# Designing a minibinder for a DUF2384 domain-containing protein

The target is a DUF2384 domain-containing protein from Alphaproteobacteria.

Target sequence: MLVEVPRTAALPDIPQITDREAEAMARAVIRLFDRWQISDAQAREILGGLPARTFARWKAGEIGRIDRDLATRLSLLMGIHKGLRYLFTDAARGYAWVKKPNSLFGGRTPLDIMAHGDIFSLARVRHYLDAERGGW

Starting binder: SKSKVEKFIEKNMKILKKALKSPDNNEDFKEFLIELEIEDTTEELYEFFKEVRKDKEIWDMLNKKQREIVDELYEEYKKEYEEELKKKNQ

Structure prediction before any mutation:
């Protein structure tokens, strides 16, 4: 059977990420950014220009309200990590990949693409990793 | 001494059990899964969910929906880990 049966809510209803789920994703993404060894400025740009005070609160474990755009960015970042884990048996090489110039991104690093601050740049990196995973 | 995988399982089984005893266990279970996803290796995740499915005490604490999620994650990580092993042998 070649017909894809969606398990997600890909229909008109937009899946709701609960406040607690978004908070958990925020905590996880803070750990991810530490593993990528990126600056706070870069991390904030990836999150759509998150204010410095808010990001500092996140690092202290004080996660406040997270709107849908930010929750979507967090979800995309979780998926990027999942793709890196699948593609790289050595986790350190997966984290390093984010900083390596890549011809599929015009010689820019995936980090540079993600730090553009727009959600489509995050989705582009996520899509590349999903395509590599799906080819197995 | 305990392997990295065994330490991962022991740590996260304690966290899972605490989440399942919580008054808000459905929410705590979801948060646990989200944070677990940031872990470094497919092997650790595969072996963890394999252990969750074998552990009668933990399995009995899971409700029906939680069991379905664990089964789905187990199959997903099993597939990913098997793919990883194929890459290493090539």
């Amino acid at each position: 059977m070649l017909v894809e049966v969606p398990r997600t809510a890909a229909l008109p209803d937009i899946p709701q990420i609960t406040d607690r789920e978004a908070e958990a994703m925020a905590r996880a993404v803070i750990r991810l950014f530490d593993r990528w060894q990126i600056s706070d400025a870069q991390a904030r740009e990836i999150l759509g220009g998150l204010p410095a005070r808010t990001f500092a609160r996140w690092k202290a474990g004080e996660i406040g309200r997270i709107d849908r755009d930010l929750a979507t960015r967090l979800s995309l970042l979780m998926g990027i990590h999942k793709g890196l884990r699948y593609l790289f048996t050595d986790a350190a090489r997966g984290y390093a990949w984010v900083k390596k110039p890549n011809s599929l991104f015009g010689g820019r690093t995936p980090l540079d693409i993600m730090a553009h601050g727009d959600i489509f740049s995050l989705a582009r990196v996520r899509h590349y990793l999903d395509a590599e995973r799906g080819g197995w | 001494s305990k392997s990295k995988v065994e330490k991962f399982i022991e740590k996260n089984m304690k966290i899972l059990k605490k989440a399942l005893k919580s008054p808000d266990n459905n929410e705590d279970f979801k948060e646990f899964l989200i944070e677990l996803e940031i872990e470094d290796t497919t092997e650790e995740l595969y072996e963890f969910f394999k252990e969750v499915r074998k552990d009668k005490e933990i399995w009995d604490m899971l409700n029906k929906k939680q069991r379905e999620i664990v089964d789905e994650l187990y199959e997903e990580y099993k597939k990913e880990y098997e793919e990883e092993l194929k890459k290493k042998n090539q």

Every structure and change in binding described here is a computed prediction, not a measurement.

## Design 1

Problem: In binder helix 5, Glu84 rests against the target's Thr89. Is predicted binding lost on changing glutamate 84 to glutamine?

Solution: No, the prediction is a gain, and this design becomes the incumbent. Gln84 still touches Thr89 and adds hydrogen bonds to the target backbone at Arg85 and Tyr86. The likely reason is that an amide can donate hydrogen bonds to backbone carbonyls, which a charged carboxylate cannot.

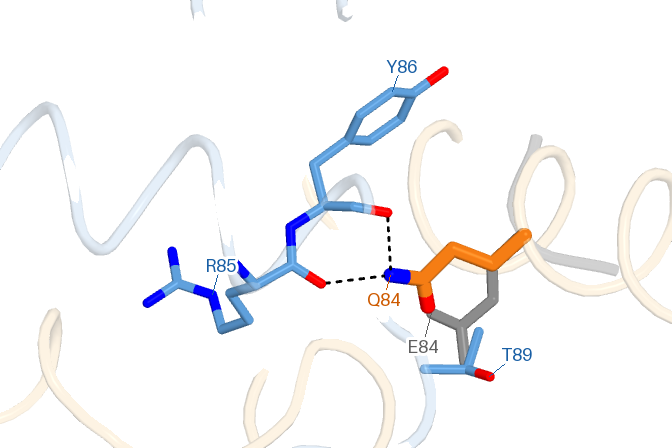
Glutamate 84 to glutamine beside target Arg85, Tyr86 and Thr89, with the old side chain gray, the new one orange and target residues blue. Here and below, any dashes link polar atoms that lie close in one sampled model; the discussion ignores those that don't recur across predictions.

## Design 2

Problem: Binder Glu37, in helix 2, forms a salt bridge with target Arg85, and Glu39, in the following loop, forms one with target Arg35. Would glutamate 37 to phenylalanine plus glutamate 39 to leucine hurt predicted binding?

Solution: No, likely no real effect, so the incumbent stays. Both bridges go, and binder Asp40 loses its hold on target Arg35, Ala91 and Tyr95. Leu39 makes little contact, but Phe37 settles against target Ala10, Leu11, Met78 and Lys82. New packing may offset the lost polar contacts.

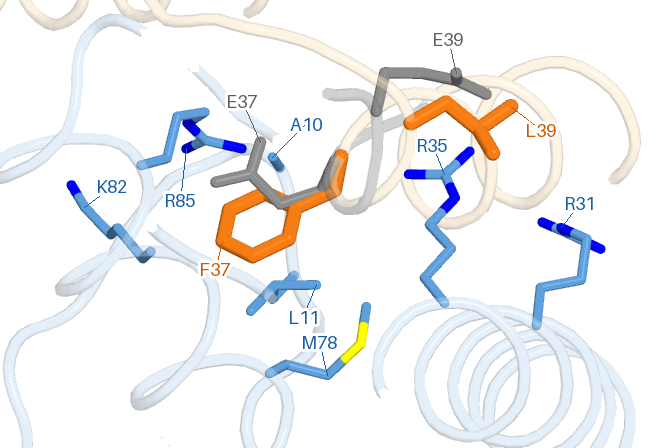
Glutamate 37 to phenylalanine and glutamate 39 to leucine, with target Ala10, Leu11, Arg31, Arg35, Met78, Lys82 and Arg85.

## Design 3

Problem: Glu76, in binder helix 5, pairs with the target's Lys82. Can I order glutamate 76 to proline without expecting to lose binding?

Solution: No, predicted binding drops, and the mutation is discarded. Pro76 has no lasting contact with the target. Beyond removing the salt bridge, proline lacks the backbone NH that a helix needs, so it probably distorts this stretch of the binder.

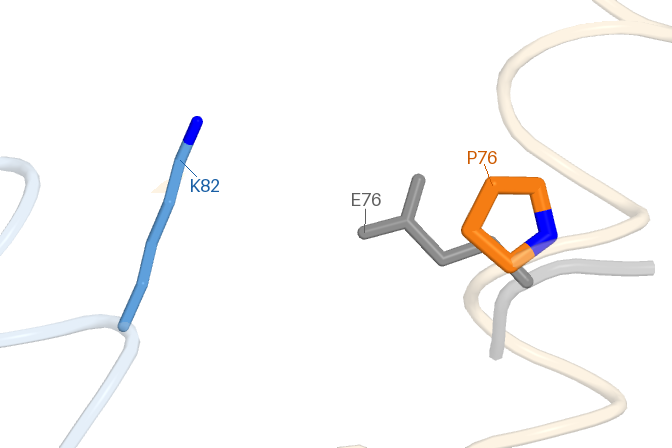
Glutamate 76 to proline, with target Lys82.

## Design 4

Problem: Binder Lys30, in helix 2, grazes target Glu21, while Lys87, in helix 5, grazes target Tyr86. After lysine 30 to glutamine and lysine 87 to methionine, is this predicted to be a worse binder than the incumbent?

Solution: Yes, it is predicted to bind far worse and is set aside. The variant cannot be placed reliably on the target. Such light original contacts do not explain the size of the loss, and neither mutation can be blamed individually.

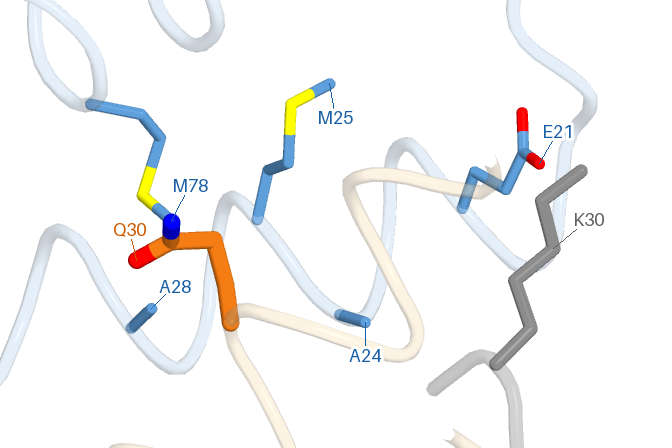
Lysine 30 to glutamine, overlaid on the earlier design's pose, with target Glu21, Ala24, Met25, Ala28 and Met78.

## Design 5

Problem: Ile34, in binder helix 2, lies against target Glu21, Ala24 and Met25. Glu83, in helix 5, touches and hydrogen-bonds to target Tyr86. Would you kindly tell me whether isoleucine 34 to alanine with glutamate 83 to arginine is predicted to improve on the incumbent?

Solution: No, it is a predicted step backward. Arg83 preserves both interactions with Tyr86, whereas Ala34 reaches only Glu21. Lost hydrophobic cover over Ala24 and Met25 is a plausible cause, though this pair alone cannot establish it.

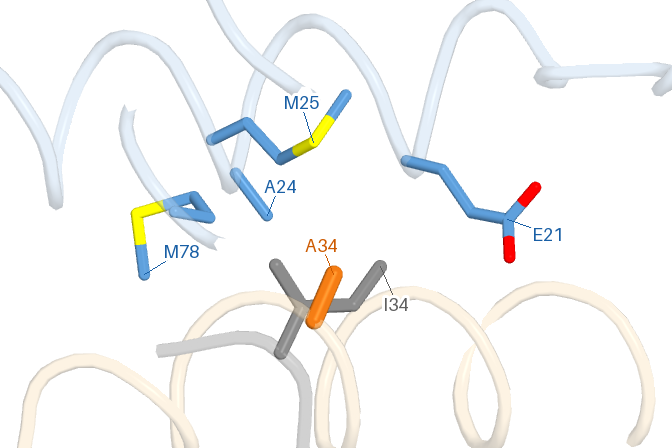
Isoleucine 34 to alanine, with target Glu21, Ala24, Met25 and Met78.

## Design 6

Problem: The binder's loop residue Glu39 bridges to target Arg35, and its Gln84 bonds to the target backbone at Arg85 and Tyr86. Is predicted binding lost with glutamate 39 to leucine and glutamine 84 to phenylalanine?

Solution: Yes, predicted binding declines sharply, and the incumbent stands. Leu39 leans on target Arg31 and Leu32, but binder positions 38, 39 and 40 all lose their links to Arg35. Phe84 touches target Thr89 without the amide's hydrogen bonds. Design 2 tolerates Leu39 with a different partner, which casts suspicion on Phe84 without isolating it.

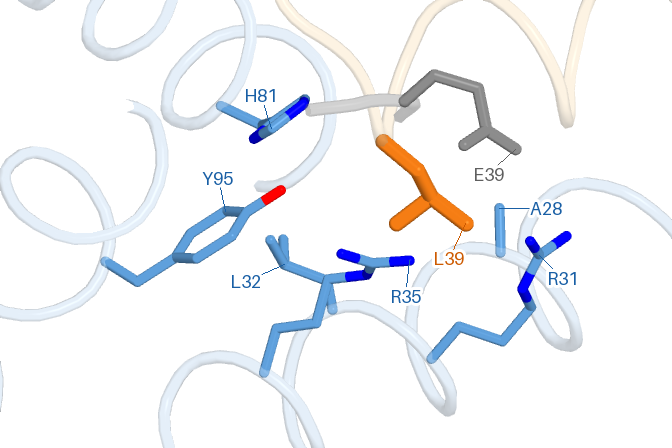
Glutamate 39 to leucine, with target Ala28, Arg31, Leu32, Arg35, His81 and Tyr95.

## Design 7

Problem: Thr42, in binder helix 3, brushes target Arg85 and Tyr86, and binder Glu83 hydrogen-bonds to that tyrosine. Would threonine 42 to valine with glutamate 83 to valine hurt how the binder sticks in the prediction?

Solution: Yes, the pair is predicted to hurt and is not kept. Val42 sits against Arg85, while Val83 loses the hydrogen bond and hardly reaches Tyr86. Both mutations put a β-branched, nonpolar side chain in a helix, but the contacts do not show which is costly.

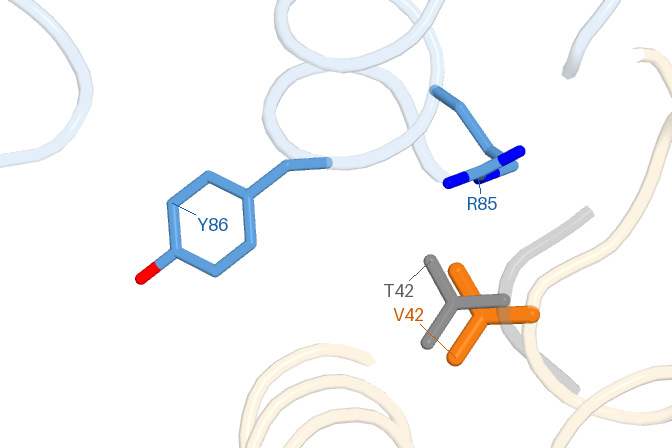
Threonine 42 to valine, with target Arg85 and Tyr86.

## Design 8

Problem: Binder Glu76 has its salt bridge to target Lys82. Can I order glutamate 76 to glutamine without expecting to lose binding?

Solution: Yes, binding should hold steady, though the incumbent keeps its place. Gln76 only skims Lys82, so the bridge appears dispensable. That suggests proline's cost in design 3 comes mainly from its effect on the helix.

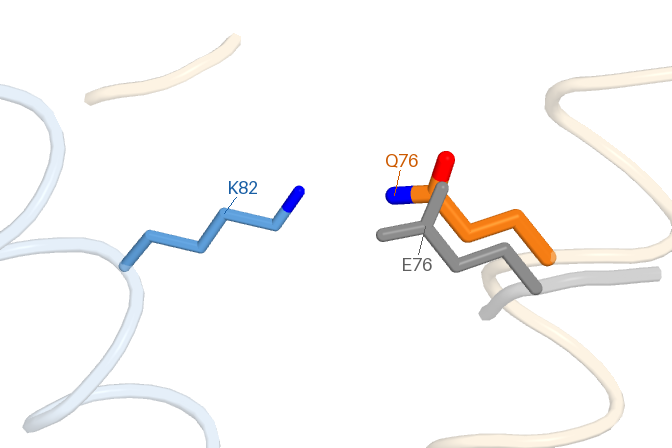
Glutamate 76 to glutamine, with target Lys82.

## Design 9

Problem: At the end of binder helix 2, Ile38 nestles among target Ala28, Arg31, Met78 and His81, with backbone hydrogen bonds to Arg35 and His81. Is the binder predicted to be worse than the incumbent after isoleucine 38 to tryptophan?

Solution: Yes, it is predicted to bind worse, so Ile38 stays. Trp38 keeps the backbone bonds and reaches further, to target Met25, Val29, Leu32 and Leu77. However, binder Glu37 and Glu76 lose their bridges to target Arg85 and Lys82. The bulky ring may fit only by shifting the surrounding interface.

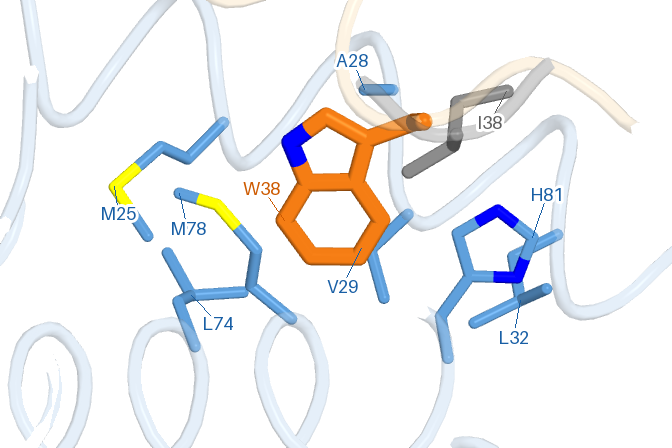
Isoleucine 38 to tryptophan, with target Met25, Ala28, Val29, Leu32, Leu74, Met78 and His81.

## Design 10

Problem: Binder Glu37 holds target Arg85 through a salt bridge and a backbone hydrogen bond. Could you say whether glutamate 37 to methionine is predicted to improve on the incumbent?

Solution: No, the prediction is a step backward. Met37 retains only the backbone bond. Unlike Phe37 in design 2, it gains no packing in exchange for the bridge, which may explain the difference.

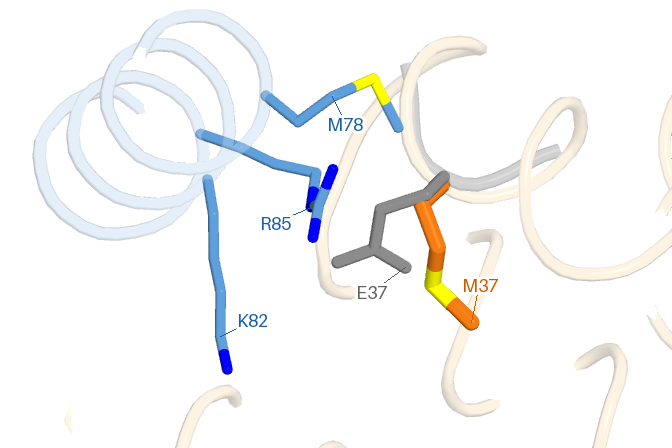
Glutamate 37 to methionine, with target Met78, Lys82 and Arg85.

## Design 11

Problem: Phe8, in binder helix 1, makes no consistent contact with the target. Is predicted binding lost with phenylalanine 8 to methionine?

Solution: No, predicted binding improves, and this design becomes the incumbent. Met8 does not engage the target either. Elsewhere, binder Glu37 gains a backbone hydrogen bond to target His81, but binder Glu35 loses its bridge to target Arg31, and binder Lys11 approaches that like-charged arginine. These mixed changes do not explain the gain, which may arise within the binder's fold.

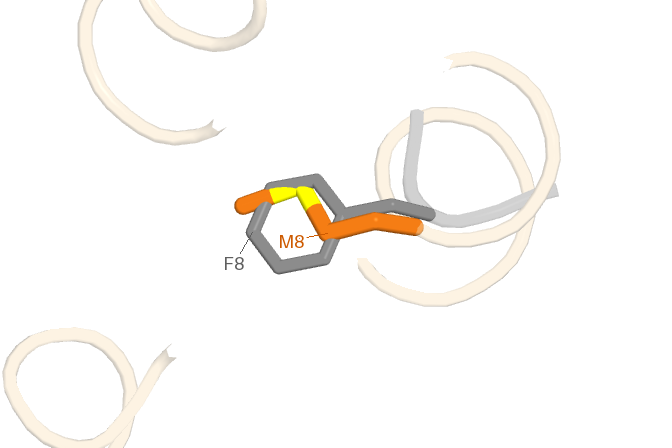
Phenylalanine 8 to methionine, with no target residue close enough to draw.

## Design 12

Problem: Asp24, in a binder loop, pairs with target Arg20, while Glu72, in helix 5, has no regular partner on the target. Would aspartate 24 to valine with glutamate 72 to methionine hurt predicted binding?

Solution: No, likely no real effect, and neither is carried forward. Val24 scarcely meets Arg20, and Met72 finds no partner. The lost bridge may be redundant, since binder Asp28 and Glu31 also pair with Arg20 in the starting design.

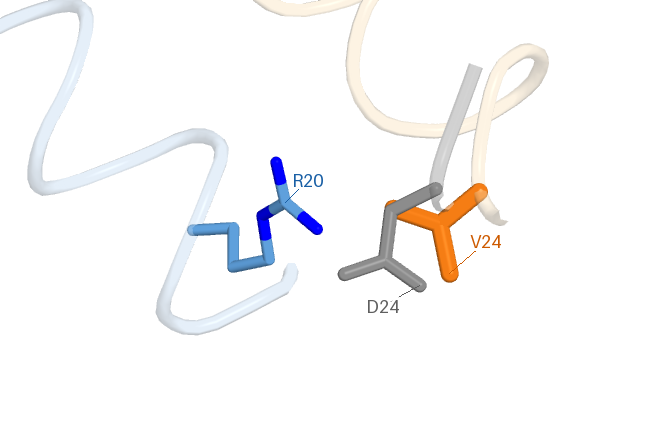
Aspartate 24 to valine, with target Arg20.

## Design 13

Problem: Binder Glu83 hydrogen-bonds to target Tyr86. Can I order glutamate 83 to arginine by itself without expecting to lose binding?

Solution: Yes, binding should hold steady, leaving the incumbent unchanged. Arg83 lies against the tyrosine without the hydrogen bond, so neither that bond nor the negative charge seems essential. This points toward Ala34 as the liability in design 5, although the background now includes Met8.

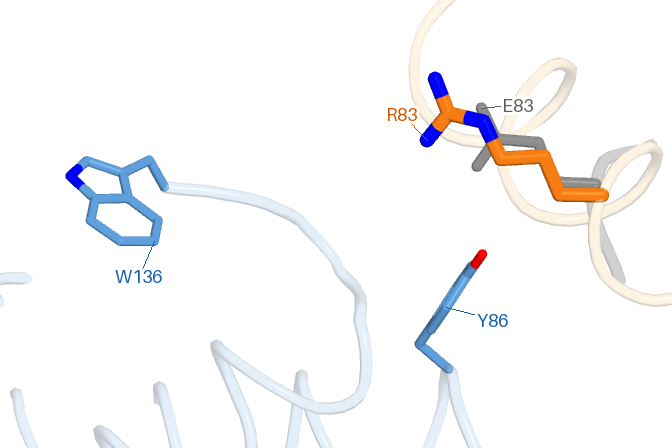
Glutamate 83 to arginine, with target Tyr86 and Trp136.

## Design 14

Problem: Binder Lys30 makes only glancing contact with target Glu21. Does lysine 30 to isoleucine give a worse predicted binder than the incumbent?

Solution: No, it is predicted to bind about the same and is not adopted. Ile30 rests on Glu21, but nonpolar contact with a charged residue probably offers little. A positive charge is apparently not required here.

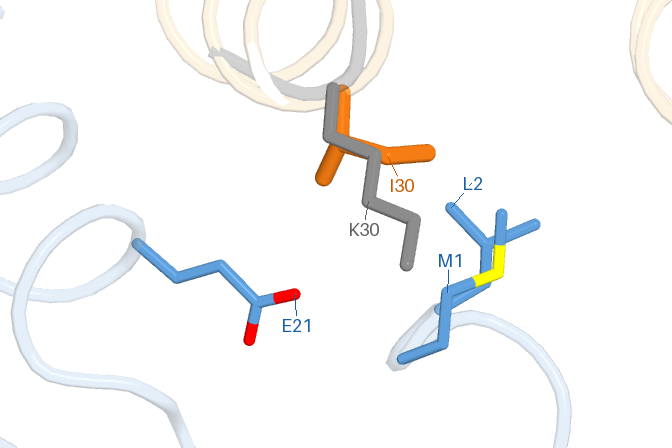
Lysine 30 to isoleucine, with target Met1, Leu2 and Glu21.

## Design 15

Problem: Binder Lys30 sits just within reach of target Glu21, and Ile38 fits among target Ala28, Arg31, Leu32, Met78 and His81. Would you please tell me whether lysine 30 to arginine with isoleucine 38 to tryptophan is predicted to beat the incumbent?

Solution: No, it is a large predicted step backward. Arg30 forms a salt bridge with Glu21, and other bridges come and go, but position 38 loses its backbone hydrogen bonds to target Arg35 and His81. Tryptophan is the likelier culprit, since it is unfavorable alone in design 9, though arginine may contribute.

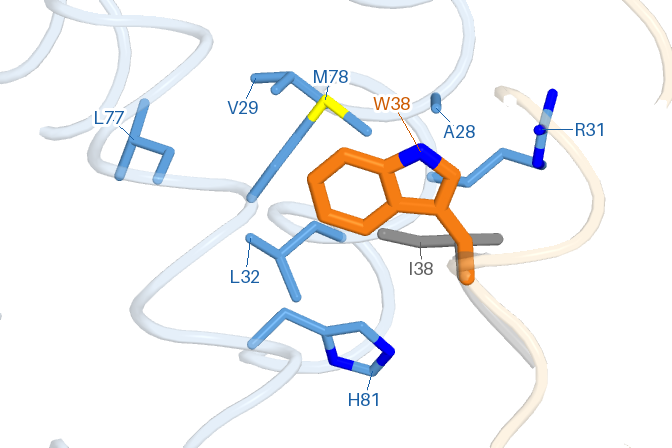
Isoleucine 38 to tryptophan, with target Ala28, Val29, Arg31, Leu32, Leu77, Met78 and His81.

## Design 16

Problem: Binder Glu72 has no stable contact with the target. Is predicted binding lost with glutamate 72 to aspartate?

Solution: No, it is preserved in the prediction, and the incumbent stays. Asp72 keeps the charge on a shorter side chain and is equally unengaged, so there is probably little for the mutation to change.

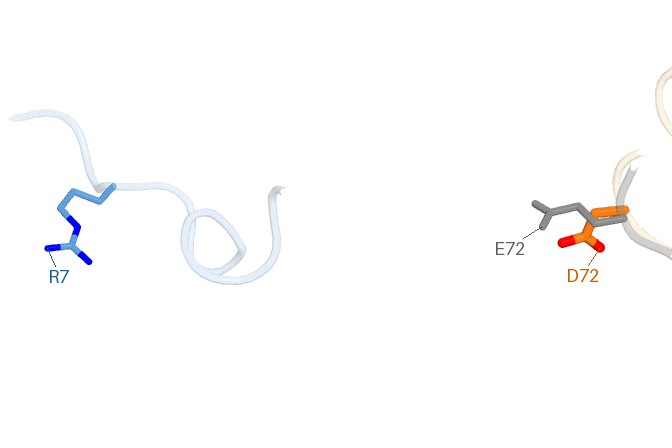
Glutamate 72 to aspartate, with target Arg7.

## Design 17

Problem: Binder Glu76 is paired with the positively charged Lys82 of the target. Would glutamate 76 to lysine hurt predicted binding?

Solution: Yes, it is predicted to hurt badly and is rejected. No dependable bound arrangement emerges. Because neutral glutamine is tolerated here, repulsion from Lys82 is a likelier explanation than the missing bridge alone.

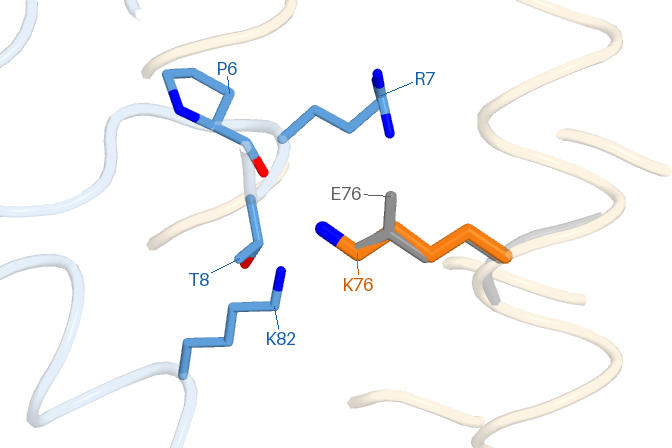
Glutamate 76 to lysine, overlaid on the earlier design's pose, with target Pro6, Arg7, Thr8 and Lys82.

## Design 18

Problem: Binder Asp24 bridges to target Arg20, and Ile38 touches target Ala28, Arg31, Leu32, Met78 and His81. Can I order aspartate 24 to serine with isoleucine 38 to threonine without expecting to lose binding?

Solution: Yes, binding should improve, and this design becomes the incumbent. Ser24 gives up the bridge. Thr38 touches only Ala28 and Leu32 but keeps the backbone bonds to target Arg35 and His81. Binder Glu35 regains its bridge to Arg31, Lys11 no longer crowds that arginine, and binder Ile34 and Glu37 reach target Pro12 and Ala10, respectively. A smaller residue at 38 may let helix 2 seat better, but neither mutation is tested alone.

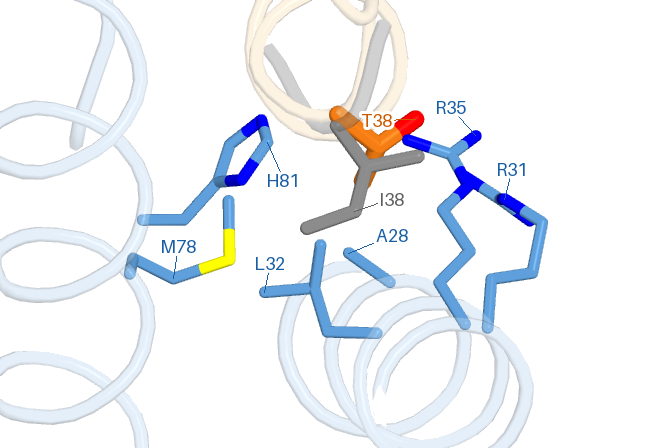
Isoleucine 38 to threonine, with target Ala28, Arg31, Leu32, Arg35, Met78 and His81.

## Design 19

Problem: Binder Glu83 leans on target Tyr86 and hydrogen-bonds to it. Is the binder predicted to be worse than the incumbent after glutamate 83 to isoleucine?

Solution: No, it is predicted to bind about the same, so Glu83 remains. Ile83 makes little contact with Tyr86, again suggesting that this interaction is optional. It also shifts suspicion in design 7 toward Val42, without settling the matter.

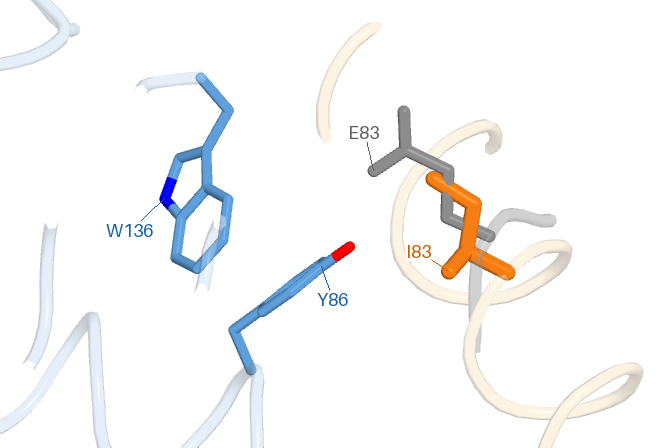
Glutamate 83 to isoleucine, with target Tyr86 and Trp136.

## What this target wants from a binder

Design 18 is the best overall, with a confidently modelled interface and far better predicted binding than the start. It carries phenylalanine 8 to methionine, aspartate 24 to serine, isoleucine 38 to threonine and glutamate 84 to glutamine.

Final binder: SKSKVEKMIEKNMKILKKALKSPSNNEDFKEFLIELETEDTTEELYEFFKEVRKDKEIWDMLNKKQREIVDELYEEYKKEYEEQLKKKNQ

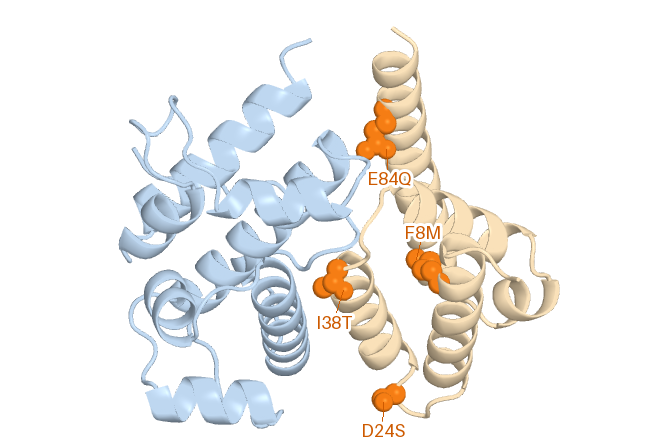
The final complex, with the target pale blue, the binder pale orange and side chains that differ from the start as orange spheres.

The predictions favor a largely acidic face against this target's basic surface. Binder Asp28, Glu31 and Glu35, in helix 2, engage target Arg20, Arg27 and Arg31, while Glu37 pairs with target Arg85 and the loop's Asp40 with target Arg35. Among these charges, the preferred residues are a substantial hydrophobic one at binder position 34, covering target Ala24 and Met25, and a compact one at 38, whose backbone bonds to target Arg35 and His81.

In helix 5, the predictions favor an amide at 84 to bond with the target backbone, and glutamate or glutamine at 76, facing target Lys82. Binder Glu80 adds bridges to target Lys82 and Arg133. Positions 24, 72 and 83 appear permissive, and methionine is preferred to phenylalanine at 8, away from the interface.

The predictions argue against tryptophan at binder position 38, methionine at 37, and proline or lysine at 76. Alanine at 34, valine at 42, phenylalanine at 84 and the combination of Gln30 with Met87 are also suspect, on the evidence of paired mutations only.